# Side-chain preferences at an antibody interface with CutA

The antibody Fv covers a largely acidic surface of the divalent-cation tolerance protein CutA. Its light chain lies across two helices and their adjoining loops, while its heavy chain meets a cluster of aromatic side chains bordered by glutamates.

Target sequence: MSHSESSDYKLCLTTVDNKSVAKEIALSLVQQKLVACVNVCSNLTSFYQWEGEIVEDREFLLLMKTSSLKIDELSAKLAEVHPYEVPEFIVLPIESGSQEYLDWISRSLE

Starting Fv: VH: EVQLVESGGGLVQPGGSLRLSCAASGFTVGDRHMVWVRQAPGKGLEWVAFIKHGTNETYYADTMKGRFTISRDNSKNTLYLQMNSLRAEDTAVYYCTREYGRGKDPAVWGQGTLVTVSS VL: DIQMTQSPSSLSASVGDRVTITCSASSSVIVLYWYQQKPGKSPKPWIYRNDNLASGVPSRFSGSGSGTDFTLTISSLQPEDFATYYCQHWNNKSRTFGQGTKVEIK

Co-folded model of the target and the binder:
């Protein structure tokens, strides 16, 4: 096994335009232990350029808490099931957190 | 206006080959997921092949058994389906489709081109 | 490939009836689409990403379900709704259709 013990924790972001799909993605990721937790944030208003126009959309933001060891698998799973042609997948380091919470993330991914 | 126009269908003998074309307008074919779907007379829809946007990564329905090849030519804005070793059960209308994009960007279907495999 | 089974294969109904079509997958599906097709025409996108109505689709249509079982419902059938409806599973590698459900006038 070529990883350090879960010393690096990550907050990952993705968005999708459908509540049912957001829920199913979240459940699948937790069940497969690719993330410890997903927060699904409703009522996101998104503005972006698409096909030469600025689009206003309602989306759902998925906040995913995991470890660095899971990032490659998480990215691959999202690429498999996410309905967008160019899905958002942004990885942010968790600079710090309570040790009990970070330990819980590690245990949830075992 | 986004349009897909299939061509290249016709009558062919068993064991023969055909190449179907799908001319796209109103968008760049290389930027989108593109699919061939067929429908035998009086039957339902059956996906045939899929080519992923931005790459040449391709996937095929299990039933095609390596006889069909999906490809595209971005310089001609055209999707292709090469069909080899044709059989009577390949008789169908073949549709070219662009899948739903992000947000409310609609899926688009062509009118279809008929392939008849008969001796 | 995931197998998609629609039920019923056909049904007869009257204008004003509530119609329910089911689509069952051989394994869990996250993203599902529905299409409407009338004789001699190409299929039209109808419901995308499980429960979103395509542009121009009347609000009497709805999609629901998750996992292996999905439903298309027409709350009050109208004359223009007599057609064949197909479900389609979606992921980055496959796009399997159900066999279709034909809705006919009674």
């Amino acid at each position: 096994m070529s990883h350090s013990e879960s010393s690096d924790y990550k907050l990952c972001l993705t968005t999708v335009d459908n509540k049912s799909v957001a829920k199913e993605i979240a459940l699948s990721l937790v069940q497969q232990k690719l993330v410890a937790c997903v927060n699904v944030c409703s009522n996101l208003t998104s503005f972006y350029q698409w096909e030469g126009e600025i689009v206003e959309d309602r989306e759902f933001l998925l906040l995913m808490k995991t470890s660095s060891l899971k990032i490659d698998e998480l990215s691959a799973k999202l690429a498999e099931v996410h309905p967008y042609e160019v899905p958002e997948f942004i990885v942010l380091p968790i600079e710090s957190g309570s040790q009990e919470y970070l330990d819980w993330i590690s245990r949830s991914l075992e | 206006e986004v349009q897909l126009v299939e061509s290249g269908g016709g009558l062919v003998q068993p064991g023969g080959s055909l190449r179907l074309s799908c001319a796209a307008s109103g968008f760049t074919v290389g930027d989108r997921h593109m699919v061939w779907v067929r429908q035998a007379p009086g039957k339902g829809l059956e996906w045939v092949a899929f080519i992923k946007h931005g790459t040449n990564e391709t996937y095929y329905a299990d039933t095609m058994k390596g006889r069909f090849t999906i490809s595209r030519d971005n310089s001609k804005n055209t999707l292709y389906l090469q069909m080899n070793s044709l059989r009577a059960e390949d008789t169908a209308v073949y549709y070219c489709t662009r899948e739903y994009g992000r947000g409310k960007d609609p899926a688009v279907w062509g009118q279809g081109t008929l392939v008849t495999v008969s001796s | 490939d995931i197998q998609m089974t629609q039920s019923p294969s056909s049904l007869s109904a009257s204008v004003g009836d509530r119609v329910t079509i089911t689509c069952s997958a051989s394994s869990s599906v996250i993203v599902l689409y529905w299409y409407q097709q009338k004789p001699g025409k190409s299929p039209k996108p109808w419901i995308y990403r499980n429960d979103n109505l395509a542009s121009g689709v009347p609000s009497r249509f709805s999609g629901s379900g998750s996992g292996t079982d999905f439903t298309l419902t027409i709350s009050s059938l109208q004359p223009e709704d007599f057609a064949t409806y197909y479900c389609q599973h979606w992921n980055n590698k496959s796009r399997t259709f159900g066999q279709g459900t034909k809705v006919e006038i009674k």

All structures and effects on binding are a prediction model's presumably reasonable guesses, and none has been measured. The prefixes H: and L: mark the binder's heavy and light chains, each numbered sequentially, and unprefixed residues belong to CutA. Each step modifies the best design so far, called the current lead, and is compared with it.

## The light-chain loops and the aromatic cluster

Step 1 combines L:Asn52Ser in CDR-L2 with L:Trp90Phe in CDR-L3. The asparagine only grazes Asp17 and Asn18, and the tryptophan rests against His82 and Pro83. The pair scores above the starting design and becomes the current lead. L:Ser52 hydrogen-bonds to Asn18, while L:Phe90 retains only Pro83. The short hydroxyl side chain may suit this polar edge, although either substitution could supply the gain.

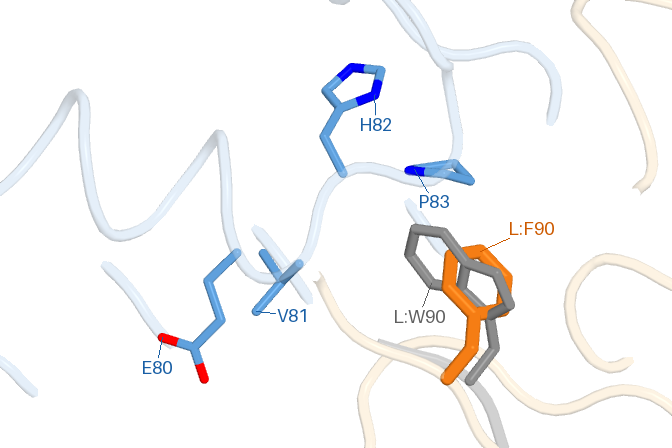
L:Trp90Phe beside His82 and Pro83, with the old side chain in gray, the new one in orange and target residues in blue. Only one of the repeated predictions is pictured each time, with dashes for its possible hydrogen bonds; the text follows the consensus of the predictions, so the two can differ.

Step 2 makes H:Arg102Thr in CDR-H3, where the arginine lies against Tyr48 and Tyr84 and forms a salt bridge with Glu59. The modelled interaction gets weaker. Threonine touches both tyrosines and Trp50, but the salt bridge disappears, as does a contact between L:Asn91 and Glu80. The missing charge is a likely cause.

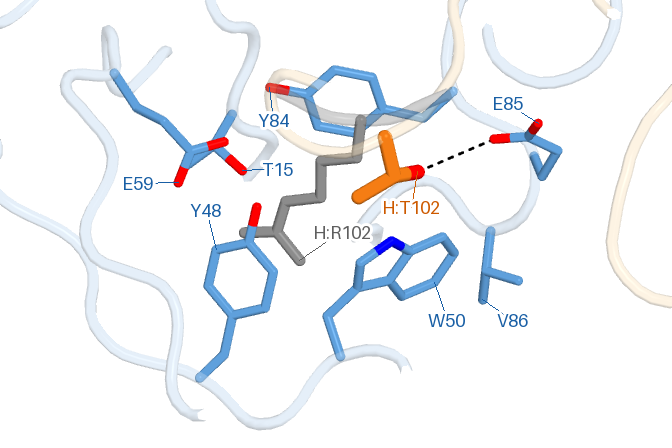
H:Arg102Thr among Tyr48, Trp50, Glu59 and Tyr84.

In step 3, H:Arg102Tyr replaces the same partner of Glu59 with an aromatic ring. This variant scores below the current lead. Tyrosine meets Tyr48, Trp50 and Tyr84 and adds a backbone hydrogen bond to Glu85, while L:Asn91 again leaves Glu80. Aromatic packing apparently cannot make up for the salt bridge.

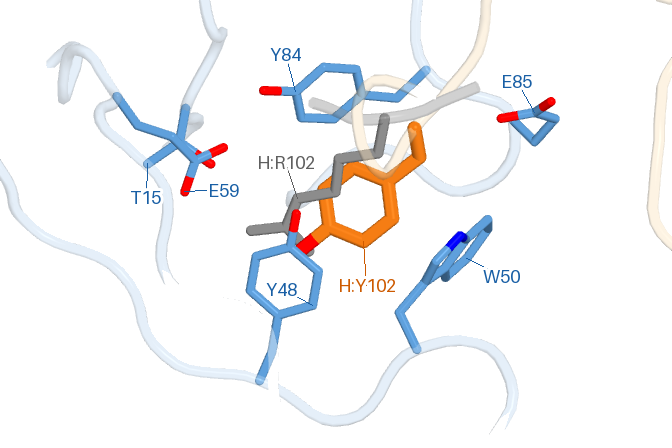
H:Arg102Tyr with Tyr48, Trp50, Glu59, Tyr84 and Glu85.

## Around Asn18, Pro83 and Glu85

Step 4 pairs L:Ile30Thr in CDR-L1 with L:Ser52Arg. The isoleucine sits against the helical residues Glu24, Ile25 and Val81, and the serine bonds to Asn18. The design scores far below the current lead. The Fv can no longer be placed reliably on the target, so there are no contacts to explain the drop or assign it to either substitution.

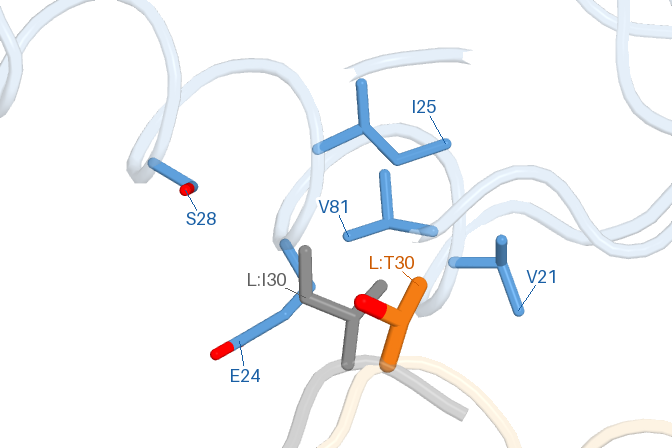
L:Ile30Thr with Glu24, Ile25 and Val81.

Step 5 joins H:Arg102Tyr to L:Arg49His in CDR-L2. H:Arg102 pairs with Glu59, while L:Arg49 forms a salt bridge with Asp17, makes a backbone hydrogen bond to Asn18 and leans on Asn18, Val21 and Pro83. The result is a weaker modelled interaction. The tyrosine again meets the aromatic cluster, and histidine keeps its predecessor's neighbours but offers Asp17 only a hydrogen bond. New contacts elsewhere include a bond from H:Tyr100 to Asp17, whereas L:Asn92 loses its backbone bond with Glu80. Losing the charge pairs probably outweighs the additions.

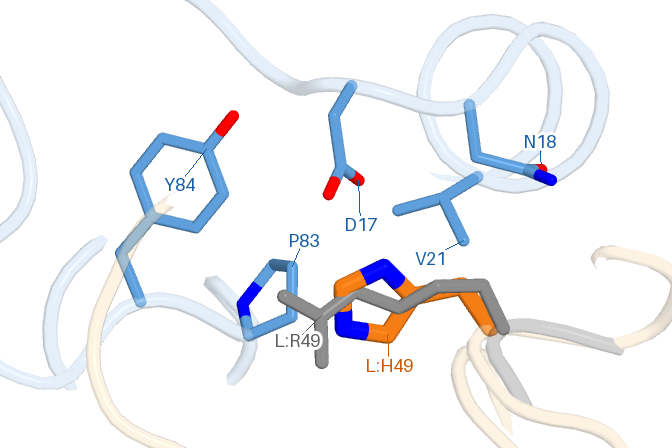
L:Arg49His near Asp17, Asn18, Val21 and Pro83.

Step 6 introduces H:His53Arg in CDR-H2 and L:Arg49Tyr. The histidine touches Glu85 and bonds to its backbone, and L:Arg49 pairs with Asp17. Together they score below the current lead. H:Arg53 reaches Glu85 and Val86 without that hydrogen bond, and L:Tyr49 keeps the packing but loses the polar links to Asp17 and Asn18. Either loss could be responsible.

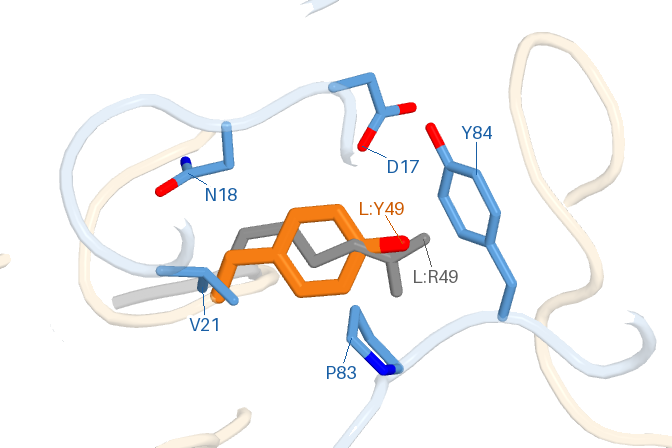
L:Arg49Tyr near Asp17, Asn18, Val21 and Pro83.

Step 7 tests H:Asn56Asp, at a CDR-H2 position with no lasting target contact, alongside L:Phe90Tyr, where the ring touches Pro83. The modelled interaction is essentially unchanged, and the current lead stays. Neither new residue holds a steady contact, which suggests that the ring's contact with Pro83 contributes little.

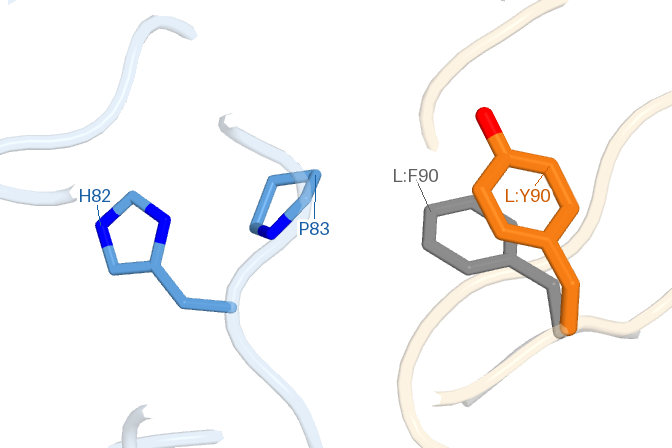
L:Phe90Tyr with His82 and Pro83.

Step 8 combines H:His53Asn with H:Arg102Tyr, replacing the partners of the Glu85 backbone and of Glu59. The combination scores below the current lead. H:Asn53 touches Glu85 without bonding to it, and H:Tyr102 repeats its contacts from step 3. Since the tyrosine is unfavorable alone, the asparagine's effect remains unclear.

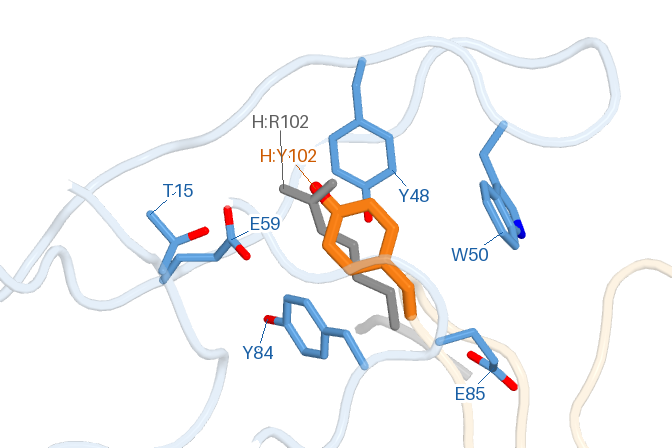
H:Arg102Tyr among Tyr48, Trp50, Glu59 and Tyr84.

In step 9, L:Asp51Pro replaces a CDR-L2 residue that hydrogen-bonds to Asn18. The modelled interaction weakens. Proline merely brushes Asn18 and Ser20, and neighbouring L:Asn50 loses its bond to Ser20, although L:Arg49 gains one to the Pro83 backbone. Proline removes a polar group and may also distort the loop.

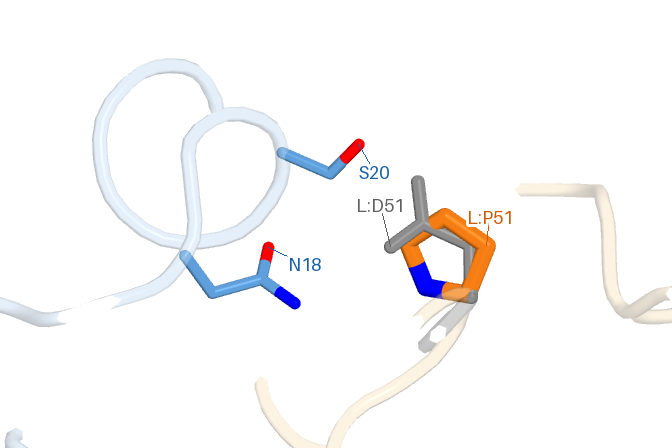
L:Asp51Pro beside Asn18 and Ser20.

## The heavy-chain loops near Glu85 and Trp50

Step 10 brings together H:His33Asn in CDR-H1 and H:His53Pro. Both histidines touch Glu85, the first bonding to it through its own backbone and the second bonding to the glutamate's backbone. The modelled interaction gets stronger, and both substitutions are carried forward. H:Asn33 preserves the earlier contacts, H:Pro53 rests on Glu85 without a hydrogen bond, and framework residue L:Ser66 meets Glu24. Smaller side chains or a stiffer CDR-H2 may improve the fit, but the two effects cannot be separated.

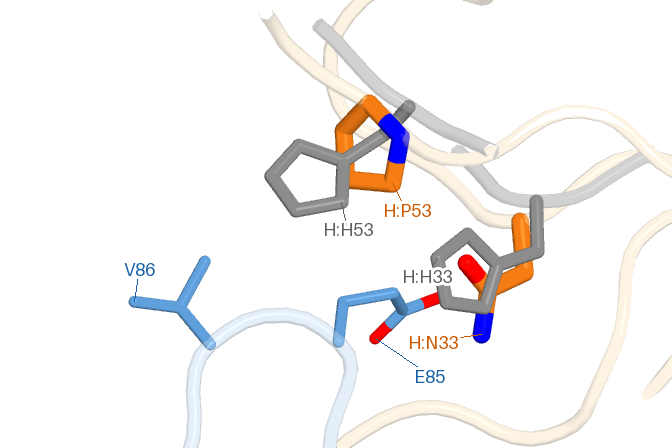
H:His53Pro and H:His33Asn with Glu85 and Val86.

Step 11, H:Glu99Asp, shortens a CDR-H3 side chain in marginal contact with Glu85. It scores above the current lead and takes its place. Aspartate remains just as peripheral, and the contact changes appear in the light chain. L:Asn92 trades packing against Ala79 for hydrogen bonds to the Ala79 and His82 backbones, L:Lys93 meets Glu80, and L:Ser66 leaves Glu24. Local contacts do not explain the gain, which may reflect a shift in how the Fv sits.

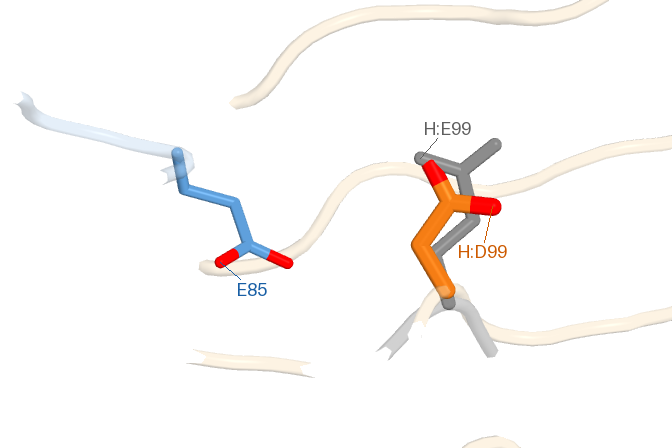
H:Glu99Asp near Glu85.

Step 12 applies H:Arg102Leu and H:Asp105Lys in CDR-H3. The arginine spans the aromatic cluster and Glu59, while the aspartate touches and hydrogen-bonds to Trp50, close to the like charge of Glu51. The modelled interaction becomes much weaker. Leucine keeps the aromatic contacts and adds backbone bonds to Trp50 and Glu85, but cannot pair with Glu59. Lysine gains a salt bridge to Glu53 while losing the Trp50 bond, and H:Asn33 separates from Glu85. The new charge pair seems a poor exchange for the polar network it replaces.

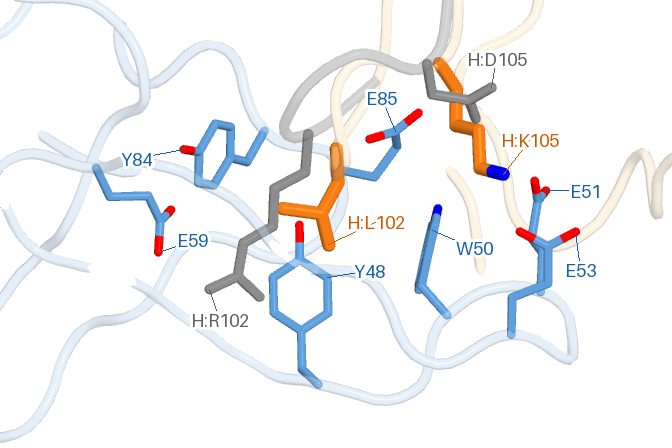
H:Arg102Leu and H:Asp105Lys with Trp50, Glu51, Glu53, Glu59 and Glu85.

Step 13 makes H:Asn56Asp alone, at a position that still has no steady partner. It scores about level with the current lead and is not retained. Aspartate also stays clear of the target, which probably explains why its charge is tolerated.

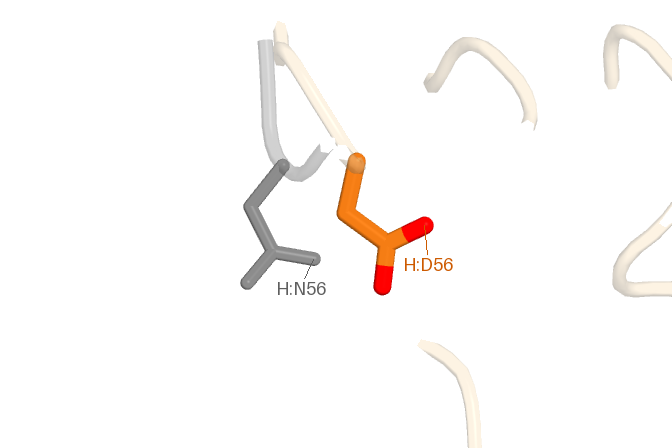
H:Asn56Asp, with no target residue close enough to be drawn.

## The helical surface around Glu80 and Val81

Step 14 couples H:Tyr100Phe in CDR-H3 with L:Asn92Tyr in CDR-L3. H:Tyr100 skims Pro83 and Glu85, whereas L:Asn92 hydrogen-bonds to the backbones of Ala79, Glu80 and His82. The variant scores below the current lead. H:Phe100 grazes only Glu85. L:Tyr92 keeps its packing and main-chain bond with Glu80 but loses the side-chain bonds, and L:Asn91 and L:Lys93 both let go of Glu80, breaking the lysine's salt bridge. Disruption of CDR-L3 is a plausible cause, though it is not isolated.

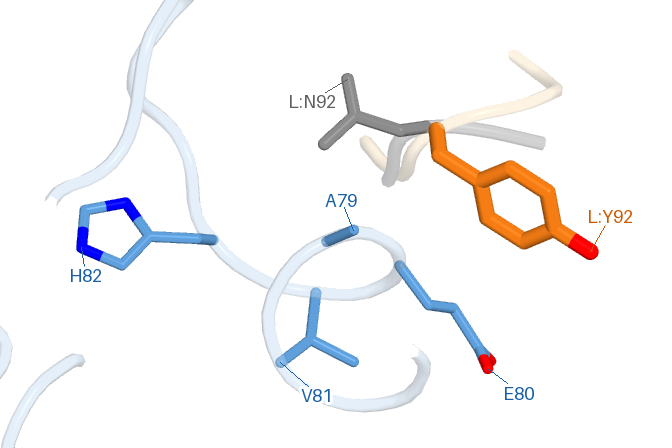
L:Asn92Tyr beside Ala79, Glu80, Val81 and His82.

Step 15 combines L:Ile30Thr with L:Ser52Leu, altering the residue that rests on Glu24, Ile25 and Val81 and the one that bonds to Asn18. A far weaker modelled interaction follows. Threonine bonds to the Val81 backbone but loses Ile25, and leucine touches Asn18 without a hydrogen bond. The bonds from L:Arg49 to Asn18 and from L:Asn92 to His82 also disappear. Reduced hydrophobic packing and added bulk beside Asn18 could each explain both this result and step 4, since both positions change each time.

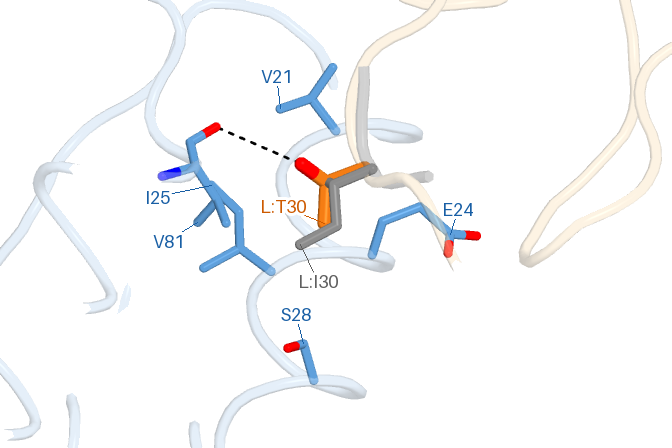
L:Ile30Thr among Val21, Glu24, Ile25 and Val81.

## The interface as a whole

The best design comes from step 11 and scores far above the start, with a confidently predicted interface. It carries H:His33Asn, H:His53Pro, H:Glu99Asp, L:Asn52Ser and L:Trp90Phe.

Final Fv: VH: EVQLVESGGGLVQPGGSLRLSCAASGFTVGDRNMVWVRQAPGKGLEWVAFIKPGTNETYYADTMKGRFTISRDNSKNTLYLQMNSLRAEDTAVYYCTRDYGRGKDPAVWGQGTLVTVSS VL: DIQMTQSPSSLSASVGDRVTITCSASSSVIVLYWYQQKPGKSPKPWIYRNDSLASGVPSRFSGSGSGTDFTLTISSLQPEDFATYYCQHFNNKSRTFGQGTKVEIK

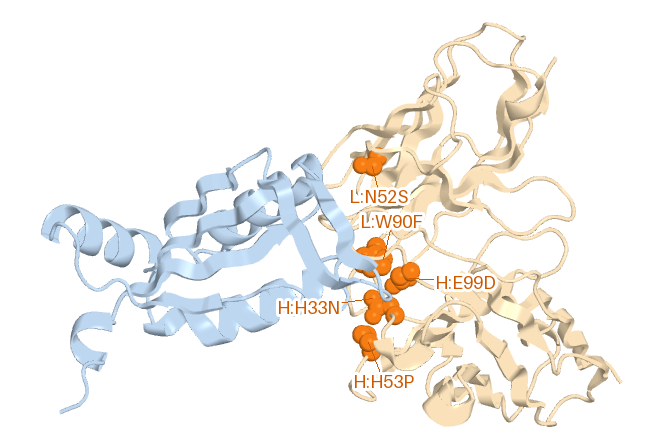
The final complex, with CutA in pale blue, the binder in pale orange and side chains that differ from the start as orange spheres.

The predictions favor arginines that lie along nonpolar surface and end at a target carboxylate. The clearest case is H:Arg102, which crosses Tyr48, Trp50 and Tyr84 and pairs with Glu59. L:Arg49 plays a similar part at Asp17, although it is only varied alongside other substitutions, and the untested H:Arg32 pairs with Glu51 and Glu85. Around Glu85, compact residues are preferred: H:Asn33 with H:Pro53, and H:Asp99.

On the light chain, the favored arrangement keeps hydrophobic L:Ile30 against Ile25 and Val81, small polar residues at L:50 to L:52 facing Asn18 and Ser20, and L:Asn92 bonded to the backbone around Glu80. H:56 and L:90 appear to tolerate conservative changes. The predictions argue against neutral replacements for H:Arg102, proline at L:51, and threonine at L:30 combined with a bulky residue at L:52, even where those substitutions create new contacts.